# Fitting a helical minibinder to Cas2

A protein surface that mixes oily side chains with charged ones poses a chemical problem. Covering the oily groups is favorable, but covering a charge strips away its water, a cost that a polar partner usually has to repay. Cas2, a bacterial CRISPR-associated endoribonuclease, presents this mixture to a 91-residue helical minibinder.

Target sequence: MAEKHWHLITYDVRDPKRLRKVARALEGYGTRIQYSVFRCRLDPRAMEKLHWELNKLMEAEDDLLVIPLCPGCAAKVPTHSSGDQSDWGQPPPTFQIL

Starting binder: SEAQAEAFGLAMAQVWLAEMFLKRLRPSSAEVVEAALRDMVRIVVTLYRSGSIDGDSYDAAREYAKGIYRNAIRANGLEPGIDPDEAFRRN

Predicted starting complex, target first:
Amino acid sequence: MAEKHWHLITYDVRDPKRLRKVARALEGYGTRIQYSVFRCRLDPRAMEKLHWELNKLMEAEDDLLVIPLCPGCAAKVPTHSSGDQSDWGQPPPTFQIL
Amino acid sequence: SEAQAEAFGLAMAQVWLAEMFLKRLRPSSAEVVEAALRDMVRIVVTLYRSGSIDGDSYDAAREYAKGIYRNAIRANGLEPGIDPDEAFRRN
């Protein structure tokens, strides 16, 4: 029922101490593949737990993007507005890959 | 394929990081935004030409990158110095 899917998790954390804590938390869930990019295989419960852990570590000036790499997640063009919110509490864009 | 999905995800992550850079920089010059667009073009085109992403993924990444350019120009009160469609067409 709770199927695991690969996710790319990328972040932009402005404080070096917070950055190390964020990276350390992500190491418990997956593997770093580039600066600020991790690859994690997560079911929905694990993703929710990881998101909760990251929210506790990150500040309003930090940003998080989660990209699920599932076959049923078709790529979708995100929309931008002139009133863009940099609040990391906003849901990340959803990408669907066909 | 999973490989193409991962390549597309990496392209989008890198394009997103360019967006975060522009937001923090708050550029006062359209040339800075144009440089970021050129970086995004290079990333997306390279993956497409190598066969790492397909045409649908290329189209999606291209539209996203163009949106970033337009939003950055608008948000910072700048005049566009280039047509983002042309930046992709030349590559």

All structures and binding outcomes here come from computation, not from experiment. Each step applies a few replacements to the best design so far and is judged against it. The starting binder has no reliably predicted position on Cas2.

## The binder's first and third helices

Step 1 makes the replacements L17->P, E19->Y and R74->M, and computed binding goes down. Neither version settles into a trustworthy pose, so contacts cannot explain the difference. Proline tends to break helices, which makes its arrival in helix 1 a reasonable suspect.

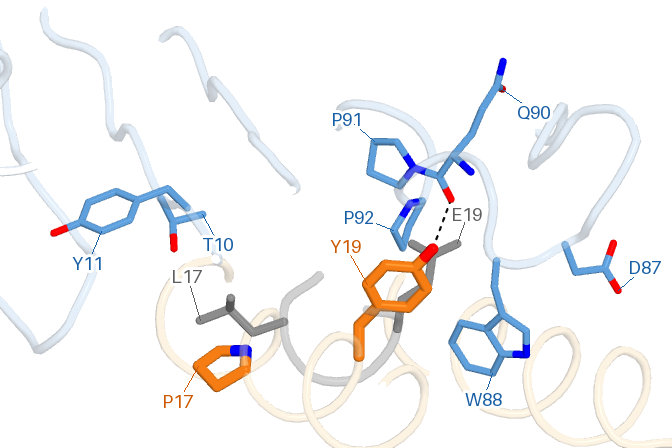
Binder replacements E19->Y and L17->P are shown with target T10, Y11, W88 and P92, with old side chains gray, new ones orange and target residues blue. Each close-up shows one of several predicted models, with close polar atoms joined by dashes; the description keeps to bonds found in a majority of the models.

Step 2 tries L17->S, R24->K and N71->G, and predicted affinity falls. The binder's placement is still uncertain. Serine and glycine are relatively poor helix formers, so the cost may lie in the binder's own fold.

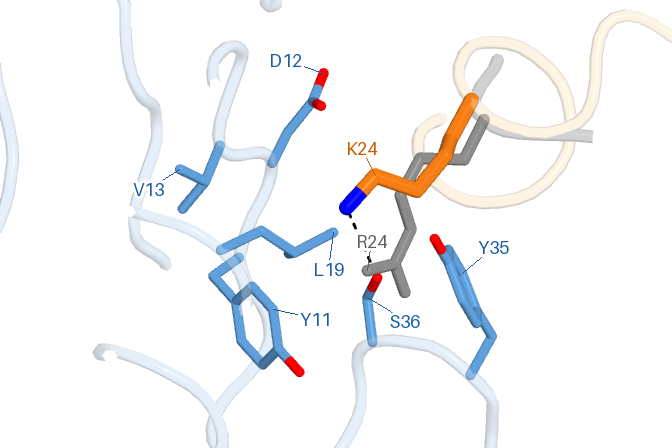
R24->K is shown with target Y11, D12, V13 and S36, with the old binder laid onto the new pose.

With E6->H and M20->Q in step 3, predicted binding is stronger. A credible complex now appears, in which binder H6 rests against target W6, R39 and L69, and binder Q20 meets target D12. Histidine may suit that partly oily patch better than glutamate does, although neither replacement is tested alone. Both are carried forward.

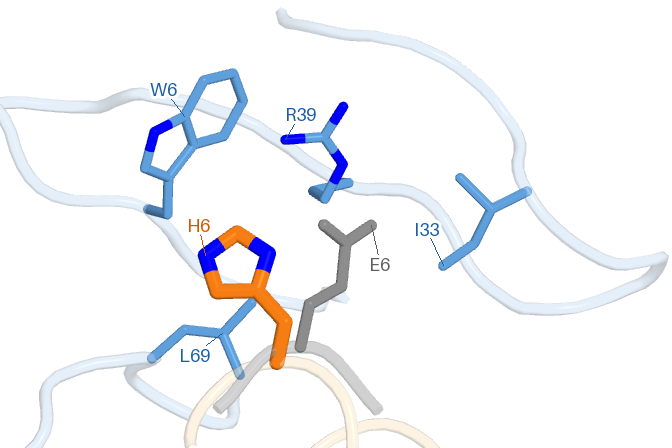
Binder E6->H is shown among target W6, I33, R39 and L69.

Step 4 combines S1->N, E19->P and R74->G, and computed binding drops sharply. The old residues make only glancing contacts: binder S1 with target P71, E19 with the target loop around H80 and W88, and R74 with target residues 83 to 85. The variant has no dependable pose, perhaps because proline and glycine unsettle two helices at once.

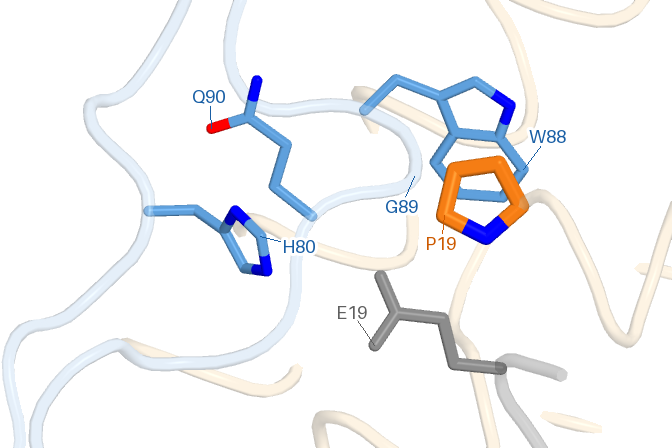
E19->P is shown near target H80, W88, G89 and Q90, with the variant laid onto the earlier pose.

## Around target D12 and R14

In step 5, Q20->S and R24->E are expected to hurt a great deal. Both old residues touch target D12, and binder R24 forms a salt bridge with it despite lying near the positive target R14. Afterward, the binder cannot be placed reliably. Glutamate probably turns attraction to D12 into repulsion, though the shorter side chain at position 20 may contribute.

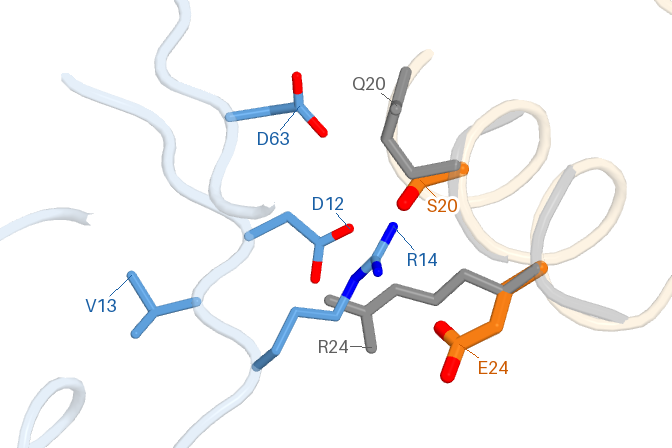
R24->E and Q20->S are overlaid on the earlier pose beside target D12, V13, R14 and D63.

## Target W88 and the hydrophobic strands

Step 6 introduces A72->Y and A75->W in binder helix 3, and predicted binding is weaker. Both alanines lie against target W88, and the pose becomes uncertain once they are replaced. Their small methyl groups may let the tryptophan approach the helix closely, where two large rings would crowd it.

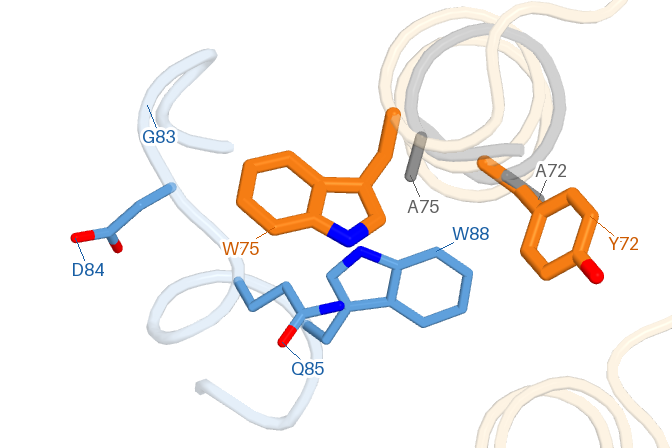
Binder A75->W and A72->Y are shown with target G83, D84, Q85 and W88.

Step 7 pairs G9->Y with A72->D, and predicted affinity falls steeply. Binder G9 grazes target L8, I67 and L69, while A72 meets target W88, but the variant has no clear docking position. Tyrosine may not fit where glycine sits, and aspartate would press a charge against an aromatic ring.

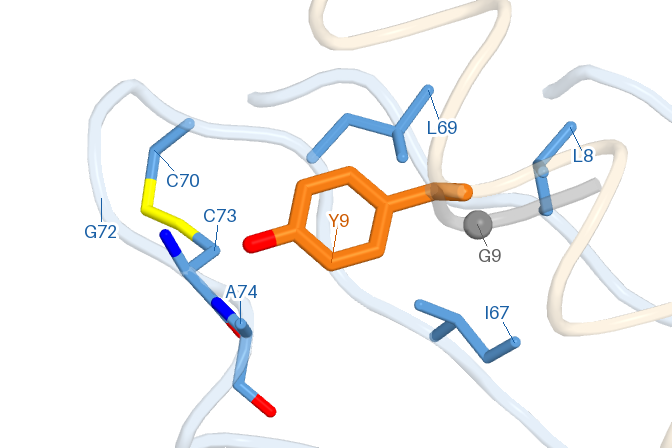
G9->Y is shown with target L8, I67, L69 and C70.

After L22->E and N71->Y in step 8, computed binding goes far down. Both positions border target W88, with binder L22 brushing it and N71 sitting more firmly against it. No convincing pose remains, possibly because the tryptophan's surroundings gain both charge and bulk.

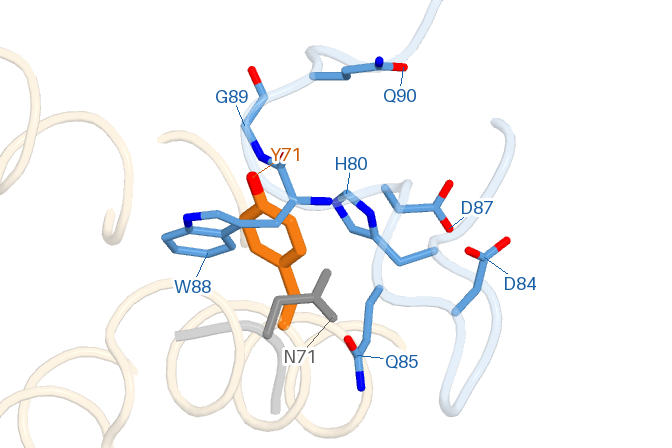
N71->Y is superimposed on the earlier pose near target H80, D87 and W88.

Step 9 brings L22->I, A60->T and A72->Y, a combination expected to hurt. Binder A60 has no consistent partner at this stage, whereas L22 and A72 adjoin target W88. The pose again becomes unreliable. Tyrosine at 72 is shared with step 6, which supports the idea of crowding without proving it.

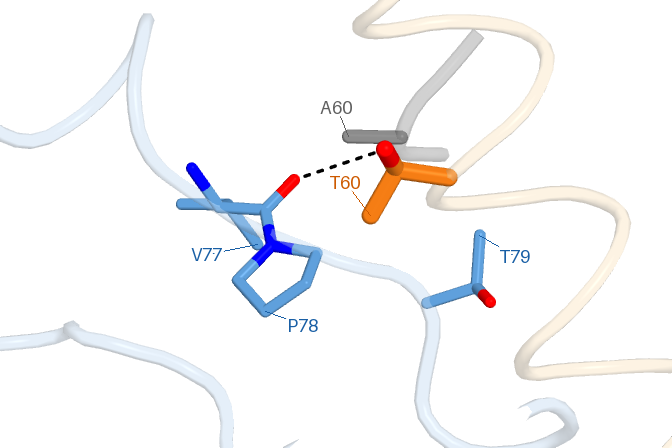
A60->T is shown with target V77, P78 and T79.

Step 10 makes Q20->K, S28->D and N71->D, and predicted binding is much weaker. Beforehand, binder Q20 touches target D12, N71 touches target W88, and S28 has no lasting contact. Lysine might seem a natural partner for D12, but there is no trustworthy complex in which to check. Any benefit may be outweighed by placing aspartate beside W88.

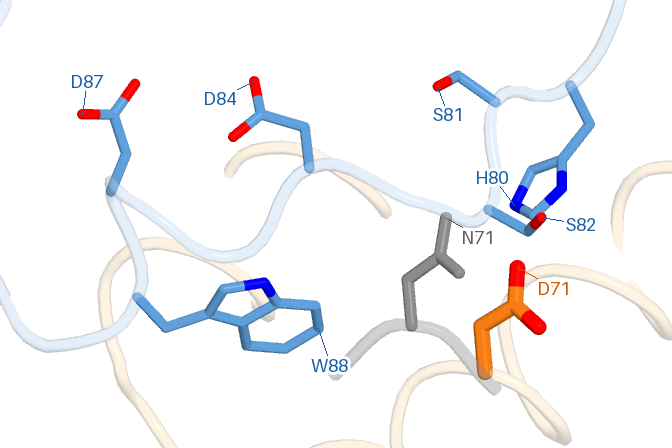
N71->D is shown among target H80, D84, D87 and W88.

## Target I33 and the loop around P71

Step 11 applies H6->F, Q20->M and D56->E, and predicted affinity rises. Binder F6 lies against target I33 and R39, where histidine met W6, R39 and L69. The restored M20 keeps the contact with target D12 and also reaches D63 and P92, while binder W16 loses touch with D12. Position 56 has no regular partner before or after.

Phenylalanine plausibly suits the nonpolar I33, and flexible methionine can spread along its neighbors. The credit cannot be divided, however, and all three replacements are kept.

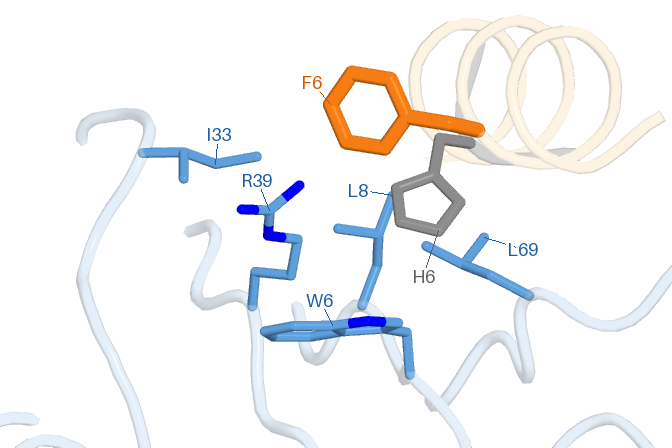
H6->F is shown with target W6, L8, I33, R39 and L69.

With S57->Q and A61->L in step 12, computed binding goes up substantially. Neither old residue holds a contact with the target. The new Q57 only skims target A75, and L61 stays out of the interface. Elsewhere, binder E2 and A5 gain target P71, and binder M12 gains target I67. Binder F8 leaves target A74 and V77, and N71 loses a hydrogen bond to target H80.

The replaced residues' own contacts do not explain so large a gain. One possibility is that they steady helix 3 or adjust how it supports helix 1. Both join the best design so far.

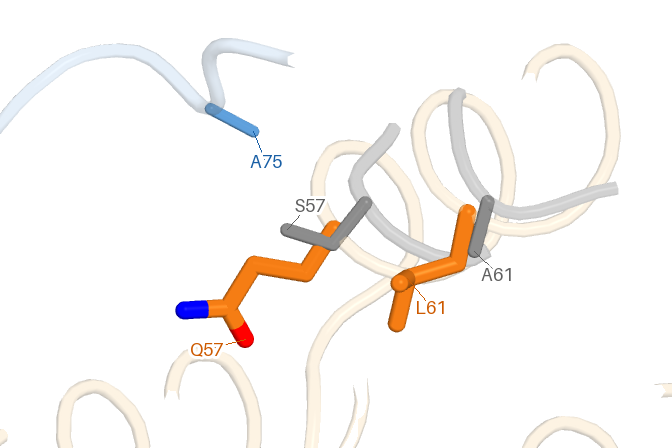
Binder S57->Q and A61->L are shown with target A75.

## Target S36, A75 and W88

Step 13 tests L17->A and A72->V, and predicted affinity falls a long way. Binder L17 touches target S36 and A72 touches target W88, but neither replacement maintains a contact. The start of helix 1 also loses target L69 and P71, while picking up C70, A74 and V77. Alanine may be too short at 17, and branched valine may sit awkwardly at 72.

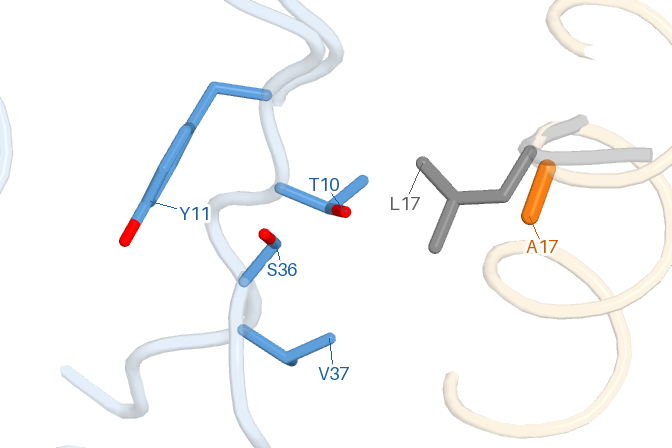
L17->A is shown with target T10, Y11, S36 and V37.

In step 14, A60->V and A72->W make predicted binding far weaker. Binder A60 by now rests on target A75, whereas valine meets V77 instead. Binder W72 still touches target W88, but the pose moves, binder E2 and A5 lose target P71, and binder F8 trades target A75 for A74. The larger side chains appear to make their contacts at the expense of the overall fit.

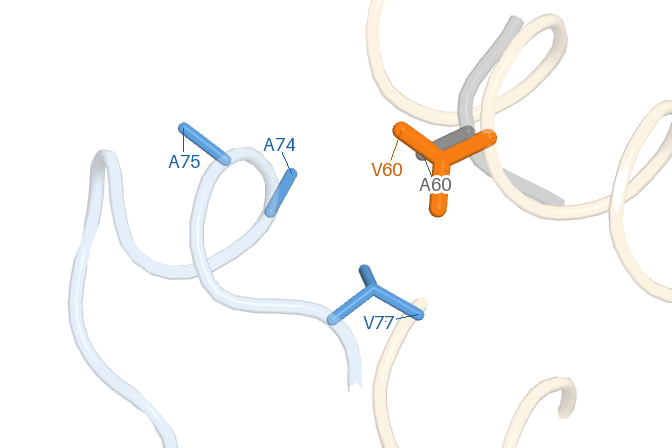
A60->V is shown beside target A74, A75 and V77.

## The contact face of helix 1

Step 15 makes A5->V, F6->Q and L10->H, which together are expected to hurt badly. Binder A5 nestles against target L69 and P71, F6 covers target I33, and L10 lightly touches target L8, I33 and Q34. The variant has no well-defined pose. Added bulk at 5 and greater polarity at 6 and 10 could each spoil this mostly nonpolar fit.

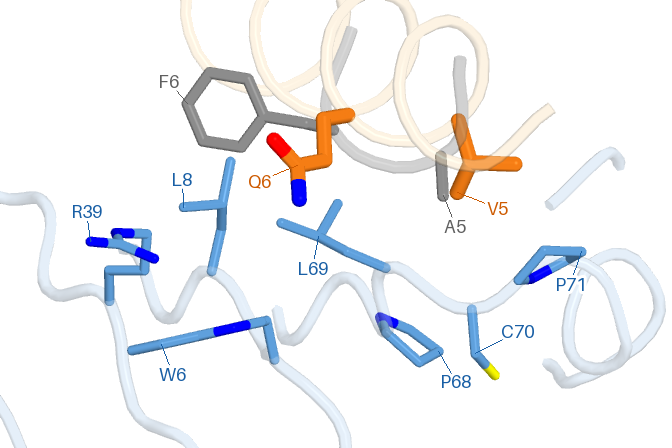
Binder A5->V and F6->Q are shown with target W6, L8, R39, L69 and P71.

Step 16 combines L10->H, M12->E and K23->L, and computed binding drops heavily. Binder M12 lies against target I67, V77 and P78, K23 runs alongside target W88, and L10 makes only light contact. With the replacements, the binder's position is again uncertain. Burying glutamate among nonpolar side chains is a likely cause, though the other changes may share the blame.

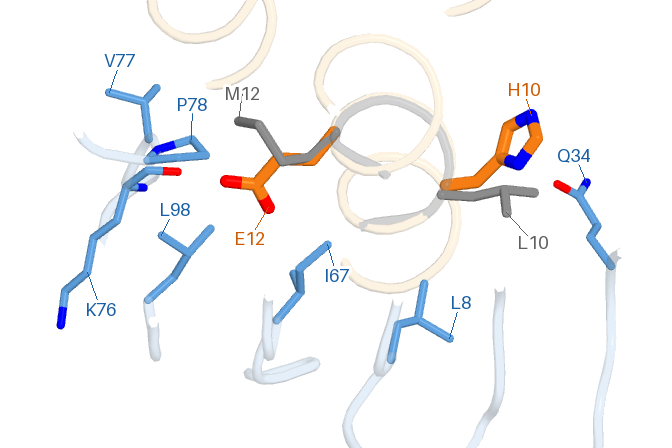
L10->H and M12->E are laid onto the earlier pose with target L8, Q34, I67, V77 and P78.

## The whole interface

The best design overall comes from step 12, with a confidently modelled interface and far stronger predicted binding than the start. It carries E6->F, D56->E, S57->Q and A61->L, with position 20 back at methionine.

Final binder: SEAQAFAFGLAMAQVWLAEMFLKRLRPSSAEVVEAALRDMVRIVVTLYRSGSIDGEQYDALREYAKGIYRNAIRANGLEPGIDPDEAFRRN

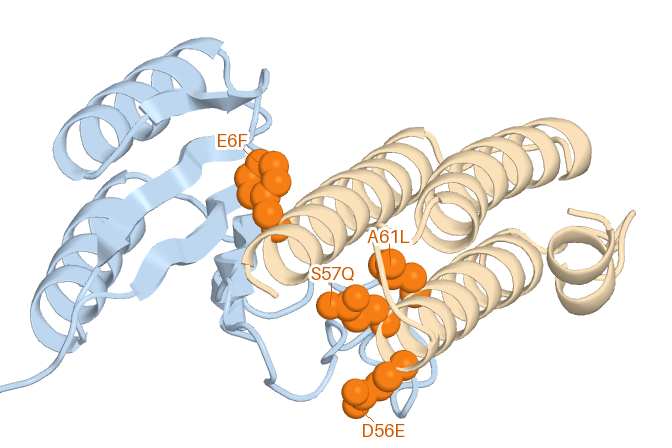
The final complex shows the target in pale blue and the binder in pale orange, with side chains that differ from the start as orange spheres.

Every step changes several residues, so what Cas2 wants at any one position remains an inference. On binder helix 1, the predictions favor a largely nonpolar face: small A5 against target L69 and P71, aromatic F6 on I33, M12 among I67, V77 and P78, and L17 reaching S36. Binder W16, never varied, spans target T10, Y11, residues 63 to 65 and P78. Beside target D12, the favored pair is binder M20 and the salt-bridging R24.

Target W88 is cradled by binder E19, L22, K23, I68, N71, A72 and A75, with E19 also hydrogen bonding to target H80. Here the predictions favor neutral asparagine at 71 and alanine at 72 and 75. Earlier in helix 3, binder E56 hydrogen bonds to the backbone of target A75, small A60 sits against that same residue, and Y64 covers target V77, P78 and H80. Binder Q57 and L61 are favored as a pair despite making little direct contact.

The predictions argue against proline or new glycines within the helices, bulkier residues at binder positions 9, 60 and 72, and new negative charges facing target D12, W88 or the nonpolar patch around I67.